Engineer: The target is a DUF2441 domain-containing protein from Salmonella enterica, or possibly one domain of it. Its sequence is: MTPVRPETEKAAKRQPVNMCQMTSGGAYPAFDIVKSPKVTLQTQGVKMTKRKFRFYHADRGNLLSPDMTIIPVNGLSVFGEQYLSRINSGNVSDVLDENVQREMLYENVRMGNFPSRPSRFSCLFGANSIPDAESFARKIIPQPTIPINIYEVFAENFVVLDMNWMDYITTDMSRQIEYARQYWYSSITQHAPLTGDRMIPTLEVLLPLPVEVGKQVSTVAFD

The starting design is a minibinder of 92 residues: MIKKVVFLSELKEALRQALREVFPDISDALVEELSSELANSGMTSEYEFEQGEKRELIFVQYFYRGGNRMAKIFVGPNDPSFDSNIQAFLDE

Folding the sequences together gives this model.
Amino acid sequence: MTPVRPETEKAAKRQPVNMCQMTSGGAYPAFDIVKSPKVTLQTQGVKMTKRKFRFYHADRGNLLSPDMTIIPVNGLSVFGEQYLSRINSGNVSDVLDENVQREMLYENVRMGNFPSRPSRFSCLFGANSIPDAESFARKIIPQPTIPINIYEVFAENFVVLDMNWMDYITTDMSRQIEYARQYWYSSITQHAPLTGDRMIPTLEVLLPLPVEVGKQVSTVAFD
Amino acid sequence: MIKKVVFLSELKEALRQALREVFPDISDALVEELSSELANSGMTSEYEFEQGEKRELIFVQYFYRGGNRMAKIFVGPNDPSFDSNIQAFLDE
């Protein structure tokens, strides 16, 4: 079955900006491999070391410091805790929020059809380059009132997915499910969402926790 | 250099074969332990193996094709060309 072209809607219904909305320029991430000091097995003179992948993260929440490890709490990232807290609150406006519903739809499709993909609720979102992380920081809405620090981050695993699928808006549930399937399948979008400024594709990197934080490599200041 | 695309059910055996090709004197017990560790992640991963001065990388990426869980395996020396070679393989 070929992908269905997304329906168009007003830009005002687009997904809120979050830290995972990165401009990648359309290329797959180049891998910057940092040799891990951890040795898993060493027998018969054979030493095995699991390697880590270097990415970049815009610290929107101002939560990071060099050399810390971002660990899951009850299997969740801060992102996952925030969404599940809203769902579990019983508050009708949170449960009916379009972004909450979309995130839960995507997680349900993942669990049902793509169990090998990491949950967005247990990941840090990364960028392939410093400029990409900086571009994300500059596009945060509302504009931050303090500078955003850009950190190196290191993960043992990653997945690259096109977030544009999440920004195609429709009232047709079958189409929403199909967009979620395309997202988890790693399909590449062929046109921009109605928001107008999105790249084709708009790649995000899902970094399953735990993720190590390296040095600060840049700071984005705002006027 | 070893390049393989396998079904997930074939991954562990493919990794055993790669380990034996890279380290011909490796024991069966060690091959089993290492292949189990390599196959356990379910997500893109990379391991460096050292024996003496020999340094080899094994890269594993998991993906979906036609509803099947699949894996790409790339094995090569740990030298400056590895990342570009693996990027070319992933683009296939």

How does it sit on the target?

Analyst: All structures and binding effects here are inferred by computation, and none is measured. The binder's second strand pairs with the backbone of target Lys47, Thr49 and Arg51, and binder Glu46 and Glu48 form salt bridges to that arginine. The second helix lies against target Leu41, Val46 and Met48. Elsewhere, binder Met43 meets target Pro118, Asn157 and Pro208, while binder Tyr64 rests against target Phe114, Arg117 and Tyr185.

Engineer: What happens with tyrosine in place of Glu46, in the binder's second strand?

Analyst: Predicted affinity decreases, so the start remains the running best. The glutamate touches target Ile33 and holds target Arg51 through both backbone and charge. The tyrosine candidate has no reliable pose, so it is only an inference that removing the charge causes the drop.

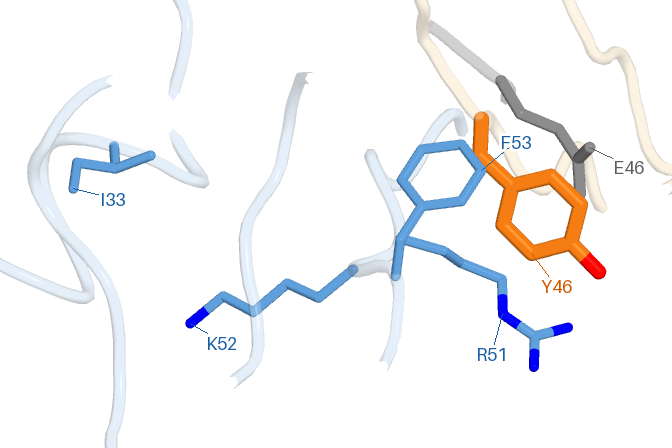
Tyrosine in place of binder Glu46, near target Ile33, Arg51 and Phe53, with the old side chain gray, the new one orange and target residues blue. Only one of the repeated predictions is pictured each time, with dashes for its possible hydrogen bonds; the text follows the consensus of the predictions, so the two can differ.

Engineer: What about tyrosine in place of Met43, in a binder loop, with asparagine in place of Gln51 in the second strand?

Analyst: This pair is expected to hurt badly and is set aside. Binder Met43 fits against target Pro118, Asn157 and Pro208, and binder Gln51 against target Val46. The candidate cannot be placed with confidence. A bulky ring may fit poorly between those prolines, but either change could be responsible.

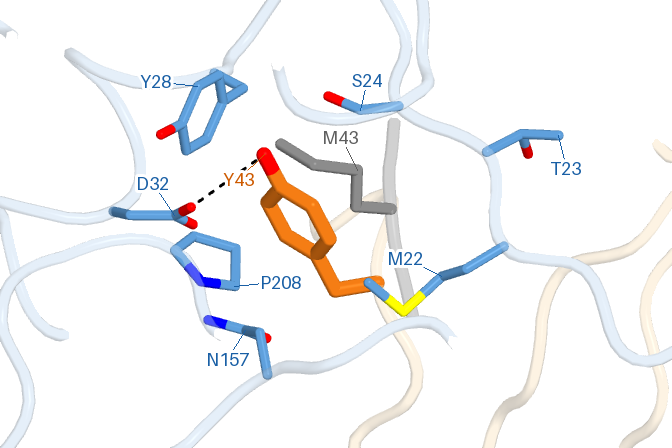
Tyrosine in place of binder Met43, with target Tyr28, Asp32, Asn157 and Pro208.

Engineer: And phenylalanine in place of Tyr64, in the binder's third strand?

Analyst: Predicted affinity is about the same, and tyrosine stays. The ring still lies against target Phe114, Arg117 and Tyr185, but without the hydroxyl it loses the hydrogen bond to the backbone of target Ser116. Binder Thr44 gains a backbone bond with target Phe158. The ring seems to matter more than its hydroxyl.

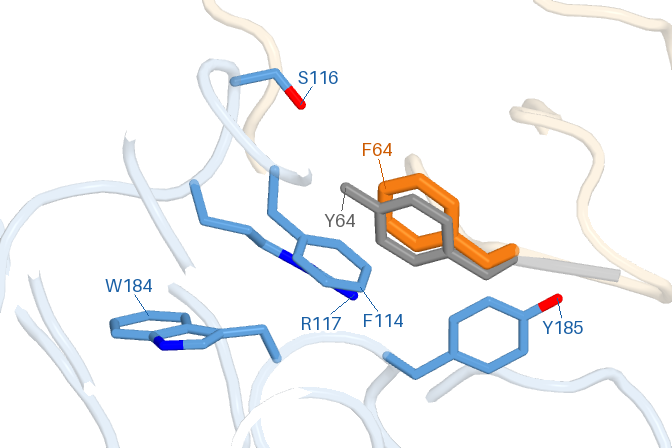
Phenylalanine in place of binder Tyr64, with the old binder laid onto the new pose beside target Phe114, Ser116, Arg117 and Tyr185.

Engineer: How does proline in place of Met43 fare in the binder's loop?

Analyst: Predicted affinity increases greatly, making this the running best. Proline keeps the contact with target Asn157 and trades target Pro118 and Pro208 for Val159. Next door, binder Thr44 gains a hydrogen bond to the backbone of target Phe158. Binder Phe59 moves from target Phe31 to Tyr28, which binder Asp83 also reaches. Proline restricts the backbone, so it may steady the entry into the pairing strand.

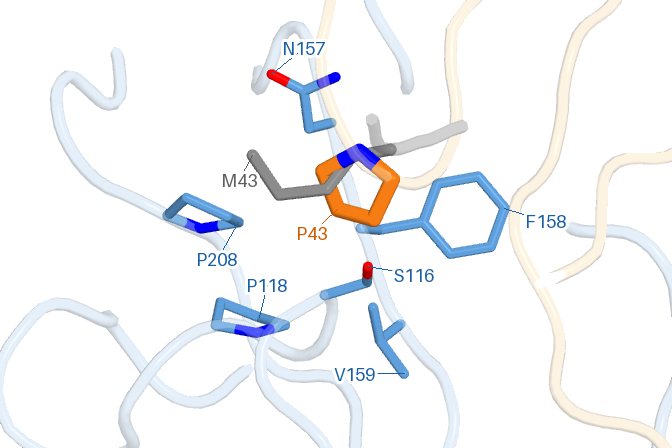
Proline in place of binder Met43, among target Pro118, Asn157, Phe158, Val159 and Pro208.

Engineer: In the same binder loop, what does glutamine in place of Gly42 do?

Analyst: It is expected to hurt, so glycine stays. Glycine only grazes target Asn157, whereas glutamine lies against it, and binder Leu34 and Phe49 gain contact with target Val46. These gains do not explain the result. Perhaps the loop needs a backbone shape that glycine adopts more easily.

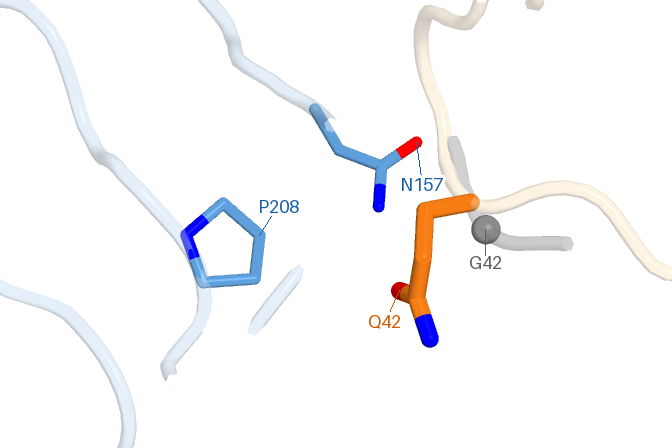
Glutamine in place of binder Gly42, near target Asn157 and Pro208.

Engineer: Suppose the binder has tyrosine in place of Leu34 in its second helix, and glutamate in place of Arg69 in its fourth strand?

Analyst: Together they are expected to help, and both enter the running best. Leucine touches target Met48, while tyrosine also covers target Val46 and hydrogen bonds to its backbone. Glutamate keeps arginine's hydrogen bond to target Ser116 but gives up target Pro115. As the pose shifts, binder Ile26 replaces Leu30 against target Val46, binder Tyr47 and Gln51 gain hydrogen bonds to target Lys50 and Gln44 respectively, and binder Gln87 and Leu90 leave target Tyr28. Tyrosine plausibly suits a greasy patch with exposed backbone, though its share cannot be separated from glutamate's.

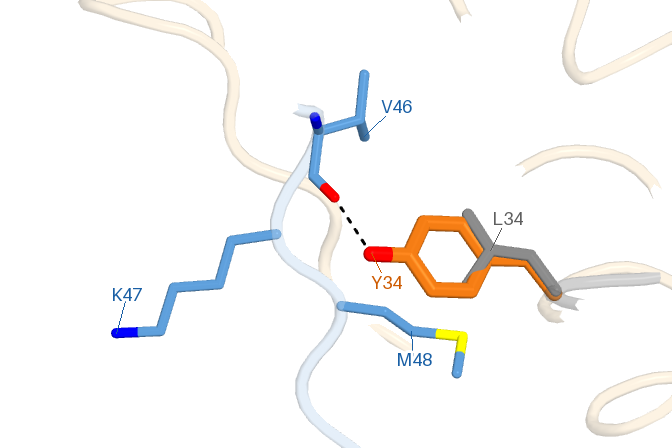
Tyrosine in place of binder Leu34, with the old binder laid onto the new pose beside target Val46, Lys47 and Met48.

Engineer: What comes of methionine in place of Gly52, in the loop after the binder's second strand?

Analyst: A large decrease in predicted affinity, leaving the running best as it is. The glycine has no lasting contact with the target, and the candidate's pose is uncertain, so contacts offer no explanation. A long side chain might disturb the turn at the strand's end.

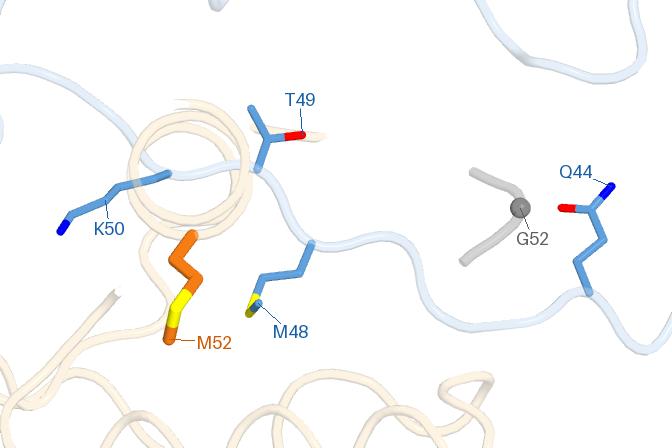
Methionine in place of binder Gly52, laid onto the earlier design's pose near target Gln44, Met48, Thr49 and Lys50.

Engineer: And serine in place of Leu8, in the binder's first helix?

Analyst: Predicted affinity hardly moves, and the change is not kept. Leucine brushes target Ser116, while serine makes no consistent contact. In a shifted pose, binder Pro43 exchanges target Val159 for Pro118, and binder Tyr47 loses its hydrogen bond to target Lys50. The position appears peripheral.

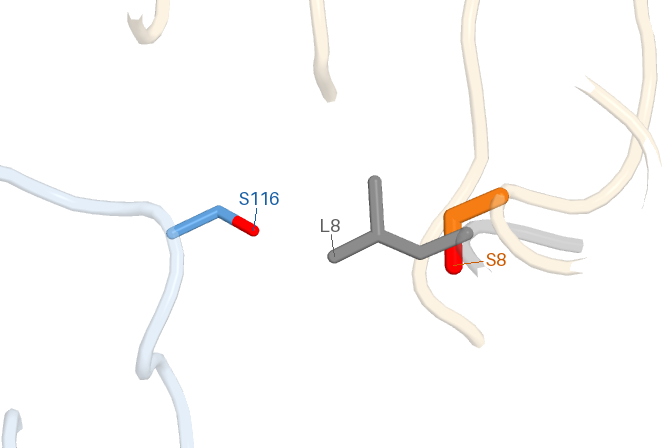
Serine in place of binder Leu8, near target Ser116.

Engineer: Consider a binder with isoleucine in place of Leu38, proline in place of Tyr62 and leucine in place of Ile86. How does it compare?

Analyst: Predicted affinity increases, and all three join the running best. In the second helix, isoleucine settles against target Met48, which leucine only skims. In the third strand, tyrosine's faint contact with target Ser116 and Arg117 becomes proline's faint contact with Arg117 alone. Position 86, in the third helix, has no steady contact either way. The pose adjusts, and binder Ser41 gains hydrogen bonds to target Lys50 and Asn157, while binder Tyr47 loses its bond to that lysine. Binder Pro43 moves from target Val159 to Pro118. Closer packing and the serine's bonds may explain the gain, but no single change can be credited.

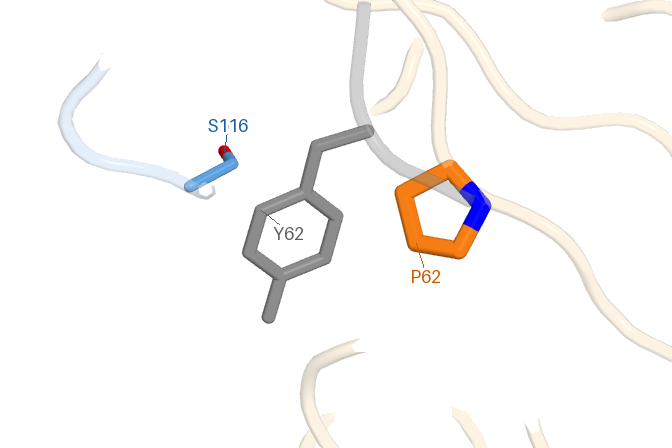
Proline in place of binder Tyr62, near target Ser116.

Engineer: Back in the binder's second strand, what about tryptophan in place of Glu46?

Analyst: That is expected to hurt, so glutamate stays. Tryptophan preserves the backbone bond with target Arg51 and the packing against target Arg51 and Phe53, but cannot form the salt bridge. The pose moves, and binder Ser41 loses its side-chain bonds to target Lys50 and Asn157. Since tyrosine also fares worse here, an aromatic surface seems a poor substitute for the negative charge.

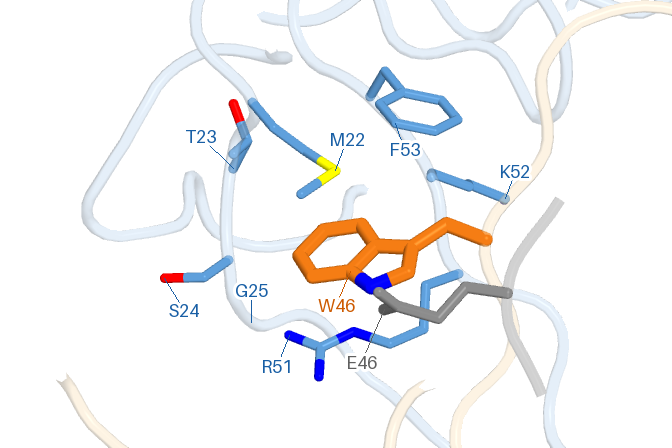
Tryptophan in place of binder Glu46, near target Arg51, Lys52 and Phe53.

Engineer: How about valine in place of Tyr34 in the binder's second helix, with glutamine in place of Ser41 in the following loop?

Analyst: Predicted affinity decreases, and neither is kept. Valine still touches target Met48 but lacks tyrosine's packing and hydrogen bond at target Val46. Glutamine bonds to and lies against target Lys50, yet drops serine's bonds to target Asn157. In the altered pose, binder Phe23 and Ile26 leave target Val46 as binder Leu30 returns to it. Either change could account for the loss.

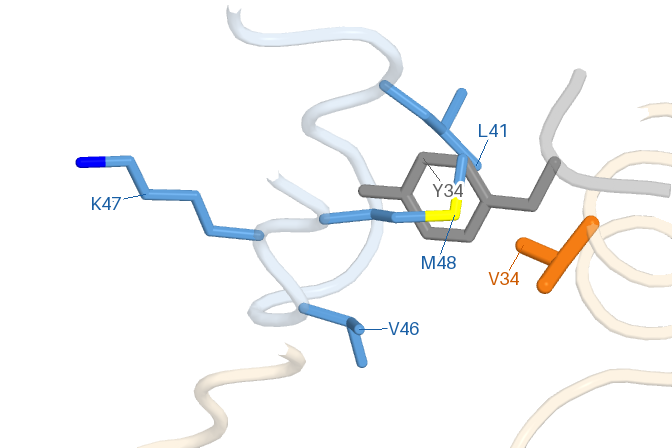
Valine in place of binder Tyr34, near target Leu41, Val46 and Met48.

Engineer: What does leucine in place of Gly66 do, in the loop after the binder's third strand?

Analyst: It is expected to make little difference, and glycine remains. Although the pose shifts, both residues hydrogen bond to target Tyr185 through their backbone, which probably explains why the added side chain matters so little.

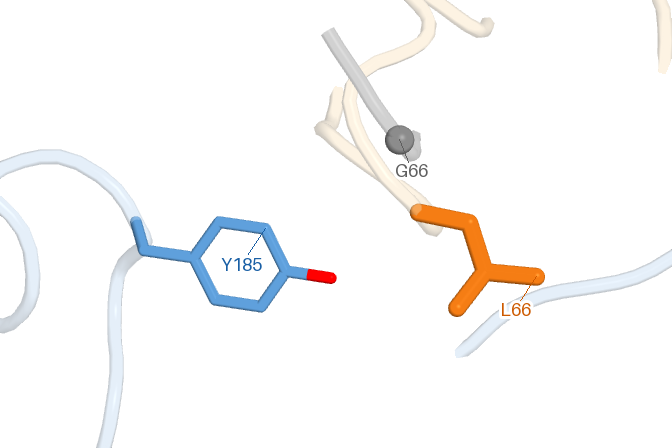
Leucine in place of binder Gly66, near target Tyr185.

Engineer: And glutamine in place of Tyr47, in the binder's second strand?

Analyst: Predicted affinity decreases sharply, so tyrosine stays. Its ring lies against target Met48 and Lys50, in the middle of the paired strands. No dependable pose emerges for glutamine, but a smaller, flexible, polar side chain would plausibly cover the methionine and the lysine's hydrocarbon stem less well.

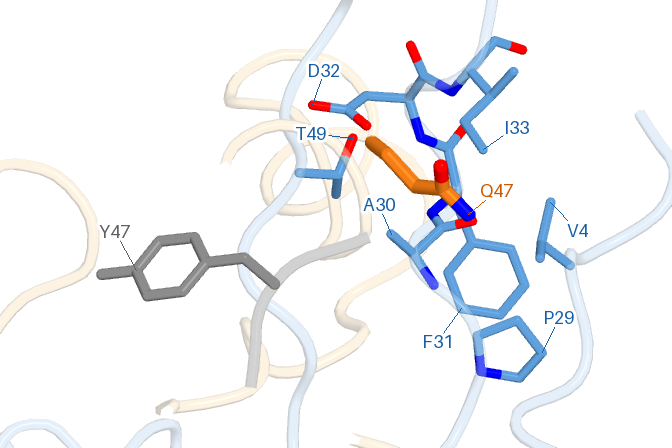
Glutamine in place of binder Tyr47, laid onto the earlier design's pose with target Phe31, Asp32, Ile33 and Thr49.

Engineer: What if the binder has arginine in place of Glu48 in that strand, and tyrosine in place of Leu90 in the third helix?

Analyst: Predicted affinity stays roughly level, and the running best stands. In a shifted pose, arginine retains the backbone bond with target Thr49 and the packing against target Arg51, but the salt bridge goes. Tyrosine just reaches target Pro3, whereas leucine has no stable contact. This salt bridge seems less important than that of binder Glu46, though the second change could mask a cost.

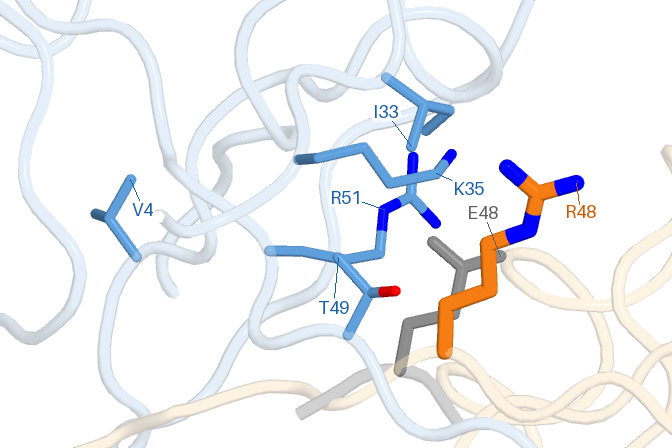
Arginine in place of binder Glu48, near target Lys35, Thr49 and Arg51.

Engineer: How does the binder fare with aspartate in place of Glu50 in the second strand, and histidine in place of Asn78 in a loop?

Analyst: The pair is expected to be about neutral and is not carried forward. The pose shifts, but aspartate keeps the backbone bond with target Lys47, and histidine, like asparagine, only grazes target Arg51. Neither contact appears to depend much on the original side chain.

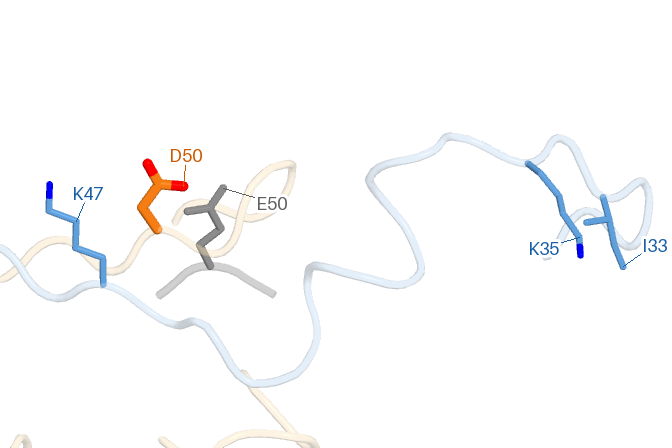
Aspartate in place of binder Glu50, near target Ile33, Lys35 and Lys47.

Engineer: Which design ranks highest overall?

Analyst: The candidate carrying Tyr34, Ile38, Pro43, Pro62, Glu69 and Leu86. Its predicted affinity is far above the start's, and its interface is modelled with confidence. Its sequence is: MIKKVVFLSELKEALRQALREVFPDISDALVEEYSSEIANSGPTSEYEFEQGEKRELIFVQPFYRGGNEMAKIFVGPNDPSFDSNLQAFLDE

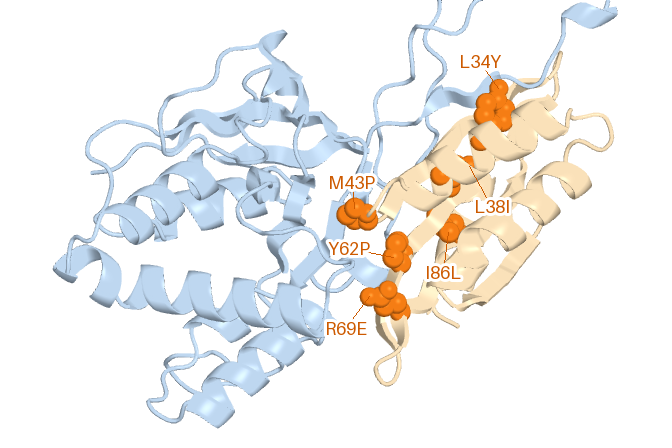
The whole final complex, with the target pale blue, the binder pale orange and side chains that differ from the start as orange spheres.

Engineer: What does this target want from a binder?

Analyst: The predictions favor a strand paired along target Lys47 to Arg51, with an acidic side chain at binder position 46 for target Arg51 and an aromatic ring at 47 over target Met48 and Lys50. Proline at binder position 43, beside target Asn157, gives the clearest gain from a single change. Either tyrosine or phenylalanine at binder position 64 suits target Phe114, Arg117 and Tyr185.

With less certainty, because the changes come in groups, they favor binder Tyr34 and Ile38 over the patch formed by target Val46 and Met48, and a small polar serine at binder position 41 linking target Lys50 and Asn157. They disfavor aromatic rings at binder position 46, glutamine at 47, and long side chains in place of binder Gly42 or Gly52, even where that adds contact.